# Mutating a nanobody against a metal-sensing repressor

The target is a metal-sensing transcriptional repressor from Bacillota, or possibly one domain of it. Its site is mostly helical, with acidic side chains beside a hydrophobic patch and a short loop at the C-terminus.

Target: MTTPGPASCKEILQRLRTLKGHVTGVEKMIEEGADCSALLVQVAALDAILGRIRDYLLEEQLESCLREAAHLPEEDRSRRVHEVVSTWSKLLNKK

Starting nanobody: QVQLQESGGGLVQAGGSLRLSCAASGITSRPILSAWYRQTPGKQRERIAIIRLSGRTDYVDSVKGRFTISRDDAKNTMYLQMNSLIPEDTAVYYCNLRLIRDEELKDFWGRGTQVTVSS

Structure prediction before any mutation:
């Protein structure tokens, strides 16, 4: 089990706080009758914030795996890396 | 087929600047690690700058503060901005991407671009 380091936690929390404020803003836009074009721009911004959070978590997961695997015999190291890569590869695909 | 093409190298006077580009084609996943290396004749290739999936960067001491690695994910292009160049920066510069391909981590390299800094 991998937990984010202190610097990554700080970055993730900062982006979560931005996300909360942004969601509140979009909620108000809907209440005020904003059109779909304006809302799509805001939804894309929310998606980008979530993407940054995901990238920090993926980086931590992959770096932790590589650090731990460095202490394993070659065969075990390759298997461990393959498992992590297979599990998370879809989150690395380009949309 | 993954292909990397460096550009932007050349001859520059000391104190000058250059911007290297590395355009990637044939990639279907985002790089886990993107890096610039350089090599002078008779020496081993040195990794001088990296940018990670999260966007975090690291540099060797000899270029820290003078070089900046960056990327444009929409263009599949990585950059190295090189400022305050000195003759010791003369080298062939290579870009490197670490990708997931066929469920394995694989490294891909460009052919290199020459940077020459005259005094």
């Amino acid at each position: 089990m991998t937990t984010p380091g202190p610097a990554s936690c700080k970055e993730i929390l900062q982006r979560l706080r931005t996300l909360k404020g942004h969601v509140t803003g979009v909620e108000k836009m809907i209440e005020e009758g904003a059109d779909c074009s304006a809302l799509l721009v805001q939804v894309a911004a929310l998606d980008a914030i979530l993407g940054r959070i995901r990238d920090y978590l993926l980086e931590e997961q992959l770096e932790s795996c590589l650090r731990e695997a460095a202490h394993l015999p070659e065969e075990d190291r390759s298997r461990r890396v393959h498992e992590v890569v297979s599990t998370w590869s879809k989150l690395l695909n380009k949309k | 087929q993954v292909q990397l093409q460096e550009s932007g190298g050349g001859l520059v006077q000391a104190g000058g600047s250059l911007r290297l580009s590395c355009a990637a084609s044939g990639i279907t996943s985002r790089p886990i690690l993107s890096a610039w290396y350089r090599q002078t004749p008779g020496k081993q290739r040195e990794r001088i700058a990296i940018i990670r999936l999260s966007g975090r960067t690291d540099y060797v001491d000899s270029v820290k503060g003078r070089f900046t690695i960056s990327r444009d994910d929409a263009k599949n292009t990585m950059y190295l901005q090189m400022n305050s160049l000195i003759p010791e920066d003369t080298a062939v510069y290579y870009c490197n991407l670490r990708l997931i391909r066929d469920e394995e981590l694989k490294d891909f390299w460009g052919r290199g671009t020459q940077v020459t800094v005259s005094s």

Structures and binding effects were all computed, never measured. Numbering is sequential along each chain, without an antibody scheme. Each round mutated the running best, initially the starting nanobody, and was compared with it.

## Round 1: Arg52 to Lys, Glu103 to His

Changing Arg52 to Lys in CDR2 and Glu103 to His in CDR3 had a positive predicted effect, giving a new running best. Lys52 kept the salt bridge to target Glu63 and added packing against it. His103 held on to target His82 but lost the hydrogen bond to target Ser86. Removing a negative charge may suit this partly acidic site, though neither mutation was tested alone.

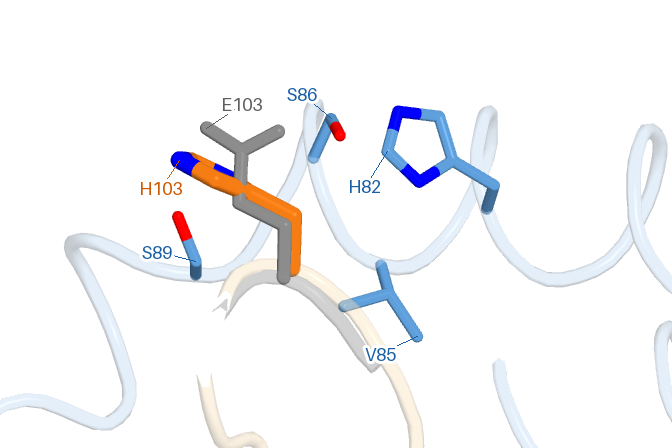
Glu103 to His near target His82 and Ser86, with the old side chain gray, the new one orange and target residues blue. In every panel, a dashed line is a polar contact in that particular model; the text counts only contacts that most of the models share.

## Round 2: Ile32 to Leu, Ser54 to Asn, Arg98 to Ser

Ile32 to Leu (CDR1), Ser54 to Asn (CDR2) and Arg98 to Ser (CDR3) had a large negative predicted effect. The complex could not be modelled reliably. Ile32 had rested on target Leu62 and Leu92, while Arg98 only grazed the target. Ser54 had hydrogen-bonded to target Glu59 through both backbone and side chain, an arrangement the larger Asn may disturb.

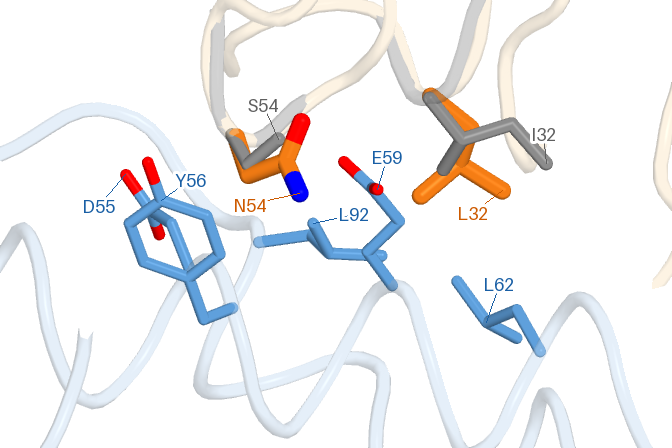
Ser54 to Asn and Ile32 to Leu, overlaid on the earlier pose, near target Glu59 and Leu62.

## Round 3: Thr28 to Gln, Leu33 to Tyr

For Thr28 to Gln and Leu33 to Tyr, both in CDR1, the predicted effect was negative. Tyr33 gained packing on target Leu62, but position 28 lost its backbone hydrogen bond to target Lys94. The binder's Ser29 and Arg30 also lost contacts with target Leu92 and Leu91, respectively, suggesting that the loop had shifted.

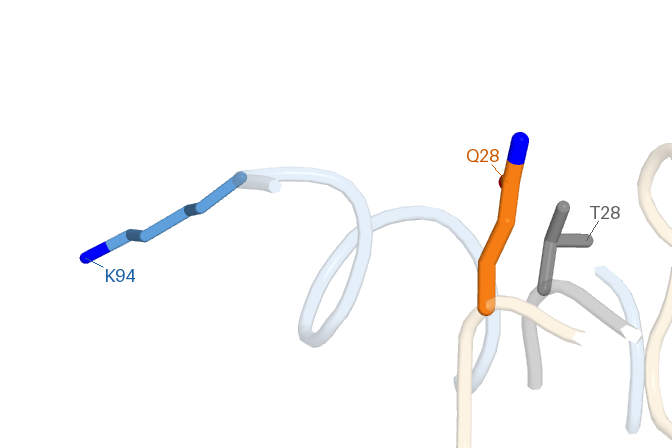
Thr28 to Gln beside target Lys94.

## Round 4: Arg30 to Ser, His103 to Phe

Arg30 to Ser in CDR1, with His103 to Phe in CDR3, was strongly negative in the prediction, leaving no dependable complex. Arg30 had made a salt bridge to target Asp55 and hydrogen bonds to the backbone of target Leu91 and Leu92. Ser cannot supply that charge or reach, although Phe103 may also have disturbed the contact with target His82.

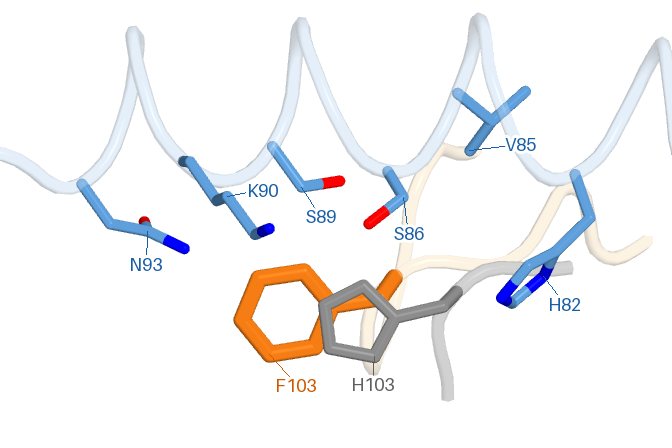
His103 to Phe near target His82, Val85 and Ser86.

## Round 5: Ser54 to His, Arg56 to Lys

Two CDR2 mutations, Ser54 to His and Arg56 to Lys, had a large negative predicted effect. No convincing pose emerged. Arg56 had formed salt bridges with target Glu59 and Glu60 and a hydrogen bond with target Ser8. Lys keeps the charge but offers fewer hydrogen-bonding directions, and His54 may be too bulky beside target Tyr56.

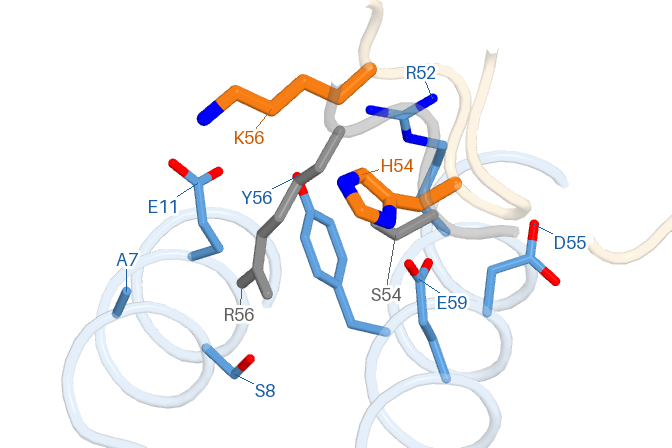
Ser54 to His and Arg56 to Lys near target Ser8, Tyr56 and Glu59.

## Round 6: Ile32 to Ala, Leu53 to Val

The predicted effect of Ile32 to Ala (CDR1) and Leu53 to Val (CDR2) was strongly negative, and the binder's placement became uncertain. Between them, the original side chains had covered target Leu58, Leu62 and Leu92. Shortening both probably left this hydrophobic patch underfilled.

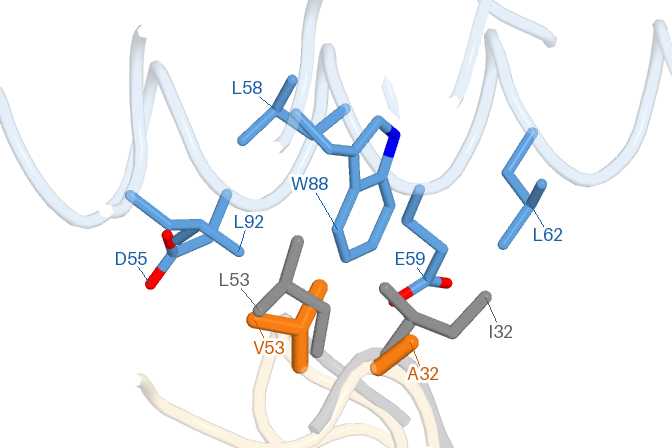
Leu53 to Val and Ile32 to Ala near target Leu58, Leu62 and Leu92.

## Round 7: Ser29 to Glu, Ser54 to Ile

Ser29 to Glu in CDR1 and Ser54 to Ile in CDR2 gave a large negative predicted effect, without a trustworthy pose. Glu would put a charge where Ser29 had touched the nonpolar target Leu92. Ile lacks the hydroxyl that Ser54 offered target Glu59. Either mismatch could be responsible.

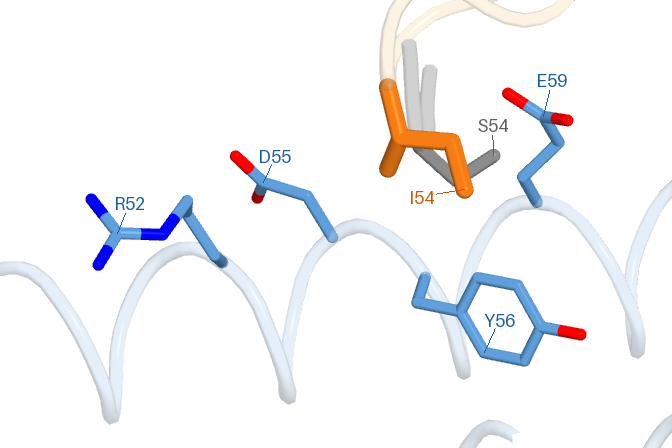
Ser54 to Ile near target Asp55, Tyr56 and Glu59.

## Round 8: Arg30 to Ser, Ile32 to Asp, Leu105 to Phe

Combining Arg30 to Ser and Ile32 to Asp in CDR1 with Leu105 to Phe in CDR3 was strongly negative in the prediction. No reliable complex formed. Besides removing the salt bridge to target Asp55, this put a carboxylate where Ile32 had met leucines, which is usually costly. Phe might also fit poorly where Leu105 had nestled against target Leu66, Val81 and Val85.

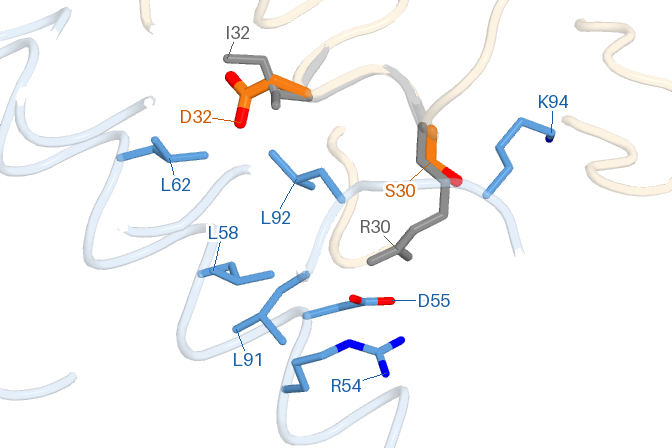
Arg30 to Ser and Ile32 to Asp, overlaid on the earlier pose, near target Asp55, Leu62 and Leu92.

## Round 9: Arg30 to Gly, Leu53 to Thr, Ser54 to Asn

With Arg30 to Gly (CDR1), Leu53 to Thr and Ser54 to Asn (both CDR2), the predicted effect was large and negative. The model found no credible pose. Target Asp55 stood to lose both its charged partner and the packing from Leu53, while the hydrogen bonding to target Glu59 may have suffered too.

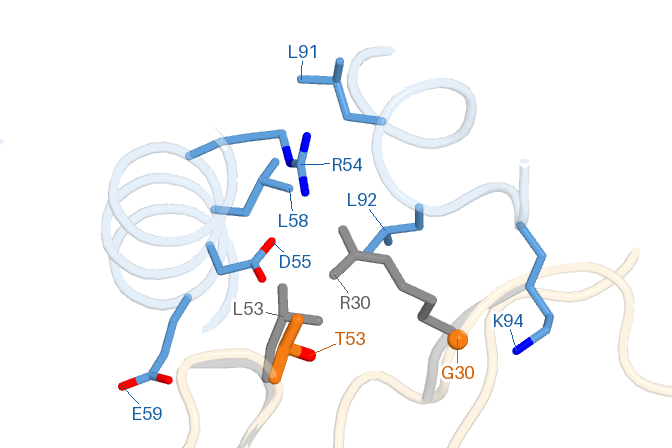
Leu53 to Thr and Arg30 to Gly, overlaid on the earlier pose, near target Asp55, Leu58 and Leu92.

## Round 10: Ser29 to Tyr, Ile100 to Pro, Glu104 to Leu

Ser29 to Tyr (CDR1), Ile100 to Pro and Glu104 to Leu (both CDR3) had a positive predicted effect and were carried into the running best. Tyr29 reached beyond target Leu92 to Ser89 and Asn93. Leu104 packed against target Ser78, Val81 and His82, where Glu had hardly made contact. Pro100 kept target Leu92 but gave up Val85 and Ser89, and the binder's Ile32 and Leu53 lost touch with that same leucine. The broader coverage by Tyr29 and Leu104 plausibly outweighed these losses.

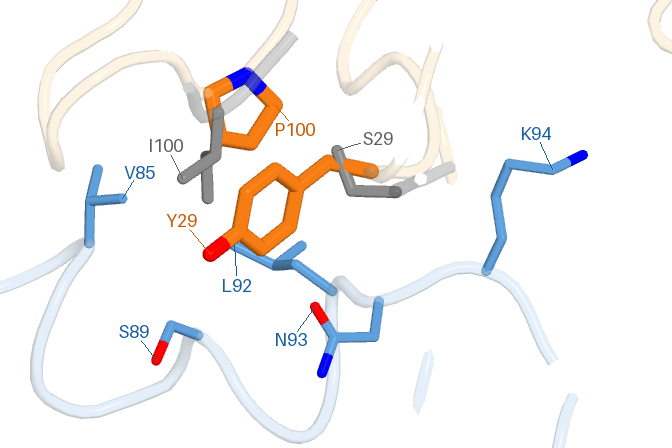
Ser29 to Tyr and Ile100 to Pro near target Ser89, Leu92 and Asn93.

## Round 11: Arg56 to Gln, Leu105 to Arg

Arg56 to Gln in CDR2 and Leu105 to Arg in CDR3 produced a strongly negative predicted effect, with the pose left unresolved. Neutral Gln cannot replace the salt bridge to target Glu59, and Arg105 would bring a charge onto target Leu66, Val81 and Val85. Both changes probably worked against the local chemistry.

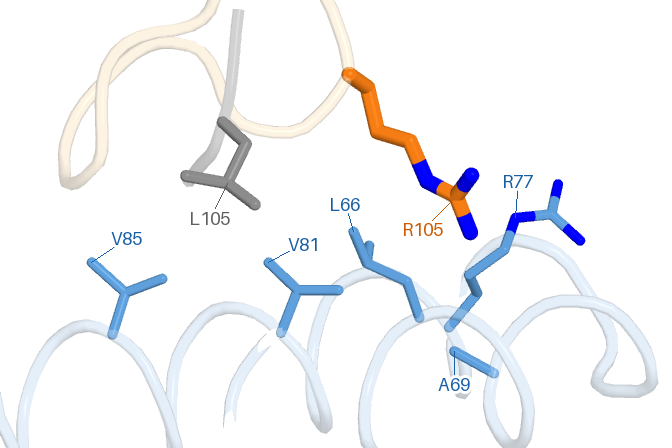
Leu105 to Arg, overlaid on the earlier pose, near target Leu66, Val81 and Val85.

## Round 12: Ile32 to Leu, Leu33 to Tyr, Arg98 to Leu

For Ile32 to Leu and Leu33 to Tyr (CDR1), together with Arg98 to Leu (CDR3), the predicted effect was positive, and this became the running best. Leu32 kept target Leu62 and added Glu59. Tyr33 packed against target Glu63 and hydrogen-bonded to it, where Leu had made no lasting contact. Leu98, like Arg, only brushed target Leu66.

Leu32 and Tyr33 had each appeared in a losing variant, so those setbacks may have come from the accompanying mutations or the different background.

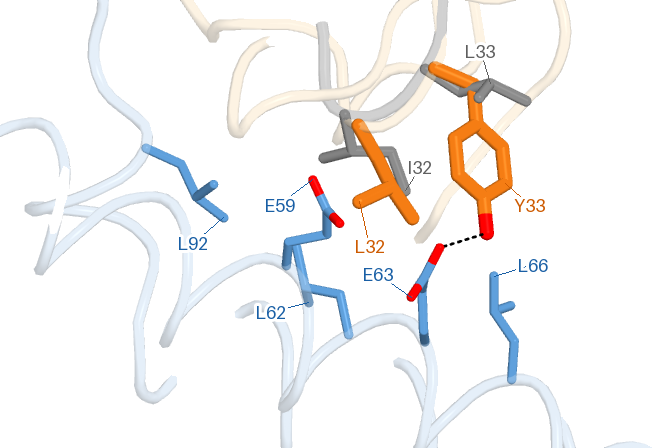
Ile32 to Leu and Leu33 to Tyr near target Glu59, Leu62 and Glu63.

## Round 13: Lys52 to Asn, Leu53 to Tyr, Pro100 to Phe

Lys52 to Asn and Leu53 to Tyr (CDR2), plus Pro100 to Phe (CDR3), had a large negative predicted effect. The binder could not be placed with confidence. Asn gives up the salt bridge to target Glu63, and the aromatic rings may have crowded target Leu58 and Leu92, which Leu53 and Pro100 had respectively touched.

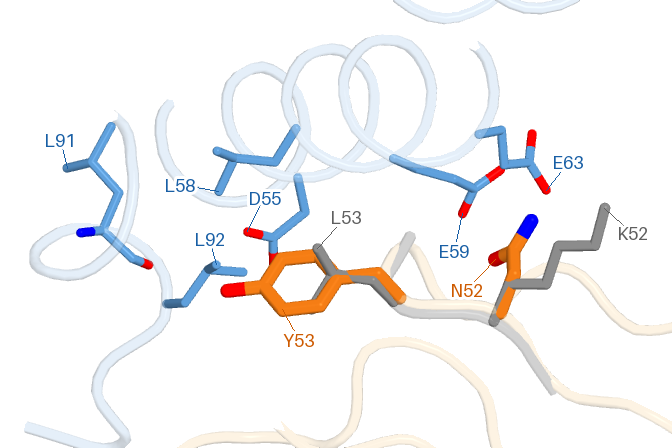
Leu53 to Tyr and Lys52 to Asn, overlaid on the earlier pose, near target Leu58, Glu59 and Glu63.

## Round 14: Tyr33 to Asn, Leu53 to Phe, Leu104 to Glu

The prediction for Tyr33 to Asn (CDR1), Leu53 to Phe (CDR2) and Leu104 to Glu (CDR3) was strongly negative, with no firm pose. Asn33 may be too short to reach target Glu63, and Glu104 restored a residue that had packed little. With both smaller and larger replacements for Leu53 now in losing variants, shape seemed to matter there.

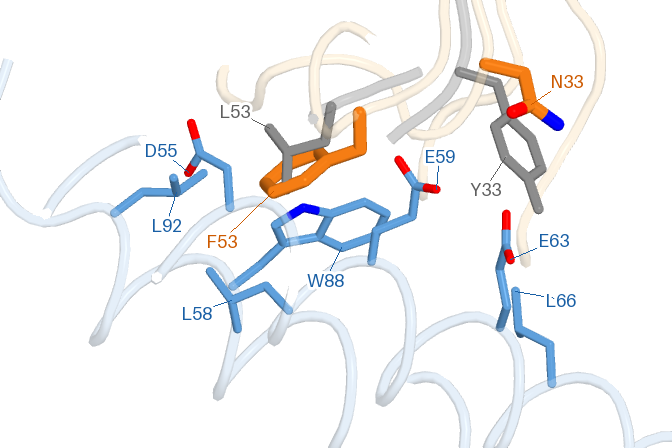
Leu53 to Phe and Tyr33 to Asn near target Leu58, Glu59 and Glu63.

## Round 15: Leu53 to Gly, Ser54 to Asp

In CDR2, Leu53 to Gly and Ser54 to Asp had a large negative predicted effect and yielded no reliable model. Gly removes the side chain that had lain against target Asp55, Leu58 and Glu59. Asp54 would face Glu59 with a like charge, probably turning a hydrogen bond into repulsion.

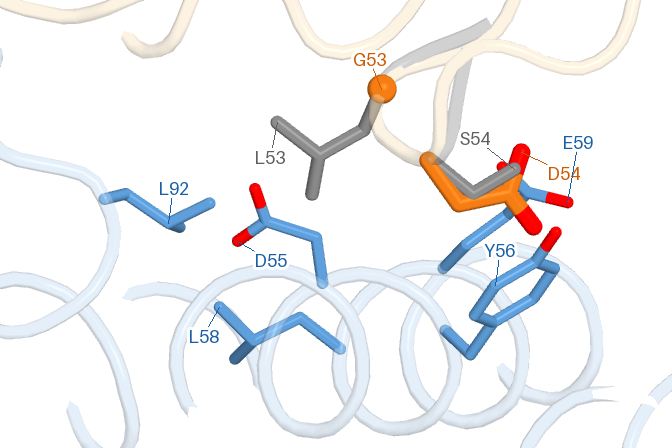
Ser54 to Asp and Leu53 to Gly, overlaid on the earlier pose, near target Asp55, Leu58 and Glu59.

## Round 16: Tyr33 to His, Ser54 to Gly, His103 to Asp

Tyr33 to His (CDR1), Ser54 to Gly (CDR2) and His103 to Asp (CDR3) were strongly negative in the prediction, although the pose survived. His33 still hydrogen-bonded to target Glu63, and Asp103 still touched target His82 and Ser86. Gly54 kept only its backbone hydrogen bond to target Glu59. Losing serine's hydroxyl and packing may have mattered, but the contacts do not fully explain so large a drop.

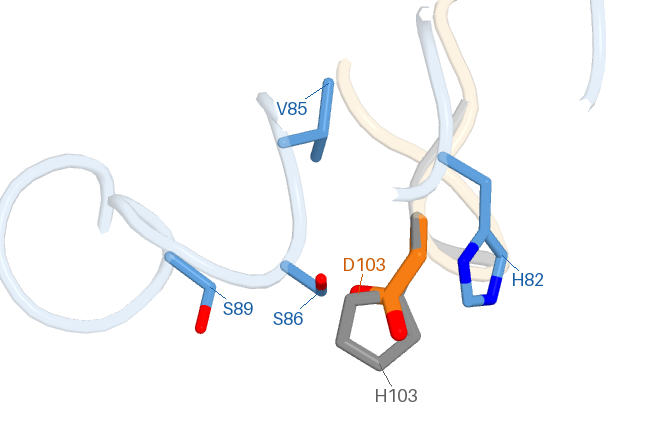
His103 to Asp near target His82, Val85 and Ser86.

## What this target wants from a binder

The best design came from round 12 and carried the mutations of rounds 1, 10 and 12. Its interface was confidently modelled, and its predicted binding was far better than that of the starting nanobody.

Final nanobody: QVQLQESGGGLVQAGGSLRLSCAASGITYRPLYSAWYRQTPGKQRERIAIIKLSGRTDYVDSVKGRFTISRDDAKNTMYLQMNSLIPEDTAVYYCNLLLPRDHLLKDFWGRGTQVTVSS

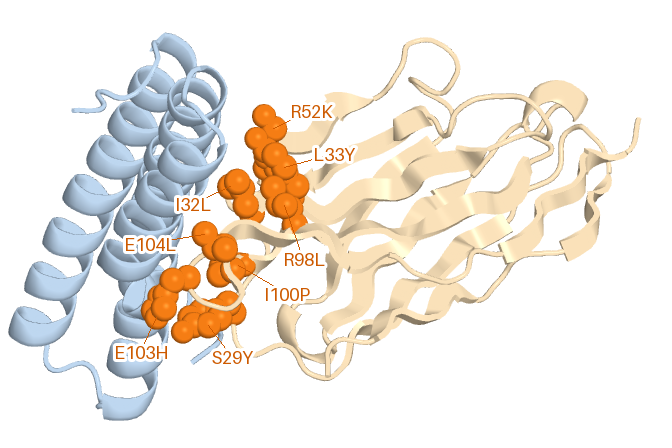
The whole final complex, with the target pale blue, the binder pale orange and side chains that differ from the start as orange spheres.

Since mutations always came in groups, individual preferences remain inferences. Along the target's acidic stretch, the predictions favor positive charges and hydrogen-bond donors on the binder: Arg30 for Asp55, Arg56 and the small Ser54 for Glu59, and Lys52 and Tyr33 for Glu63.

On the nonpolar surface, they favor binder leucines at 32, 53, 104 and 105, covering target Leu62, Leu58, Val81 and Leu66, respectively. The binder's His103 rests on target His82, its Tyr29 and Pro100 meet target Leu92, and the CDR1 backbone hydrogen-bonds to target Leu92 and Lys94.

The predictions argue against shrinking or enlarging the binder's Leu53 or Ser54, replacing its Arg30 or Arg56, and putting charges at 32 or 105, where it meets hydrophobic target side chains.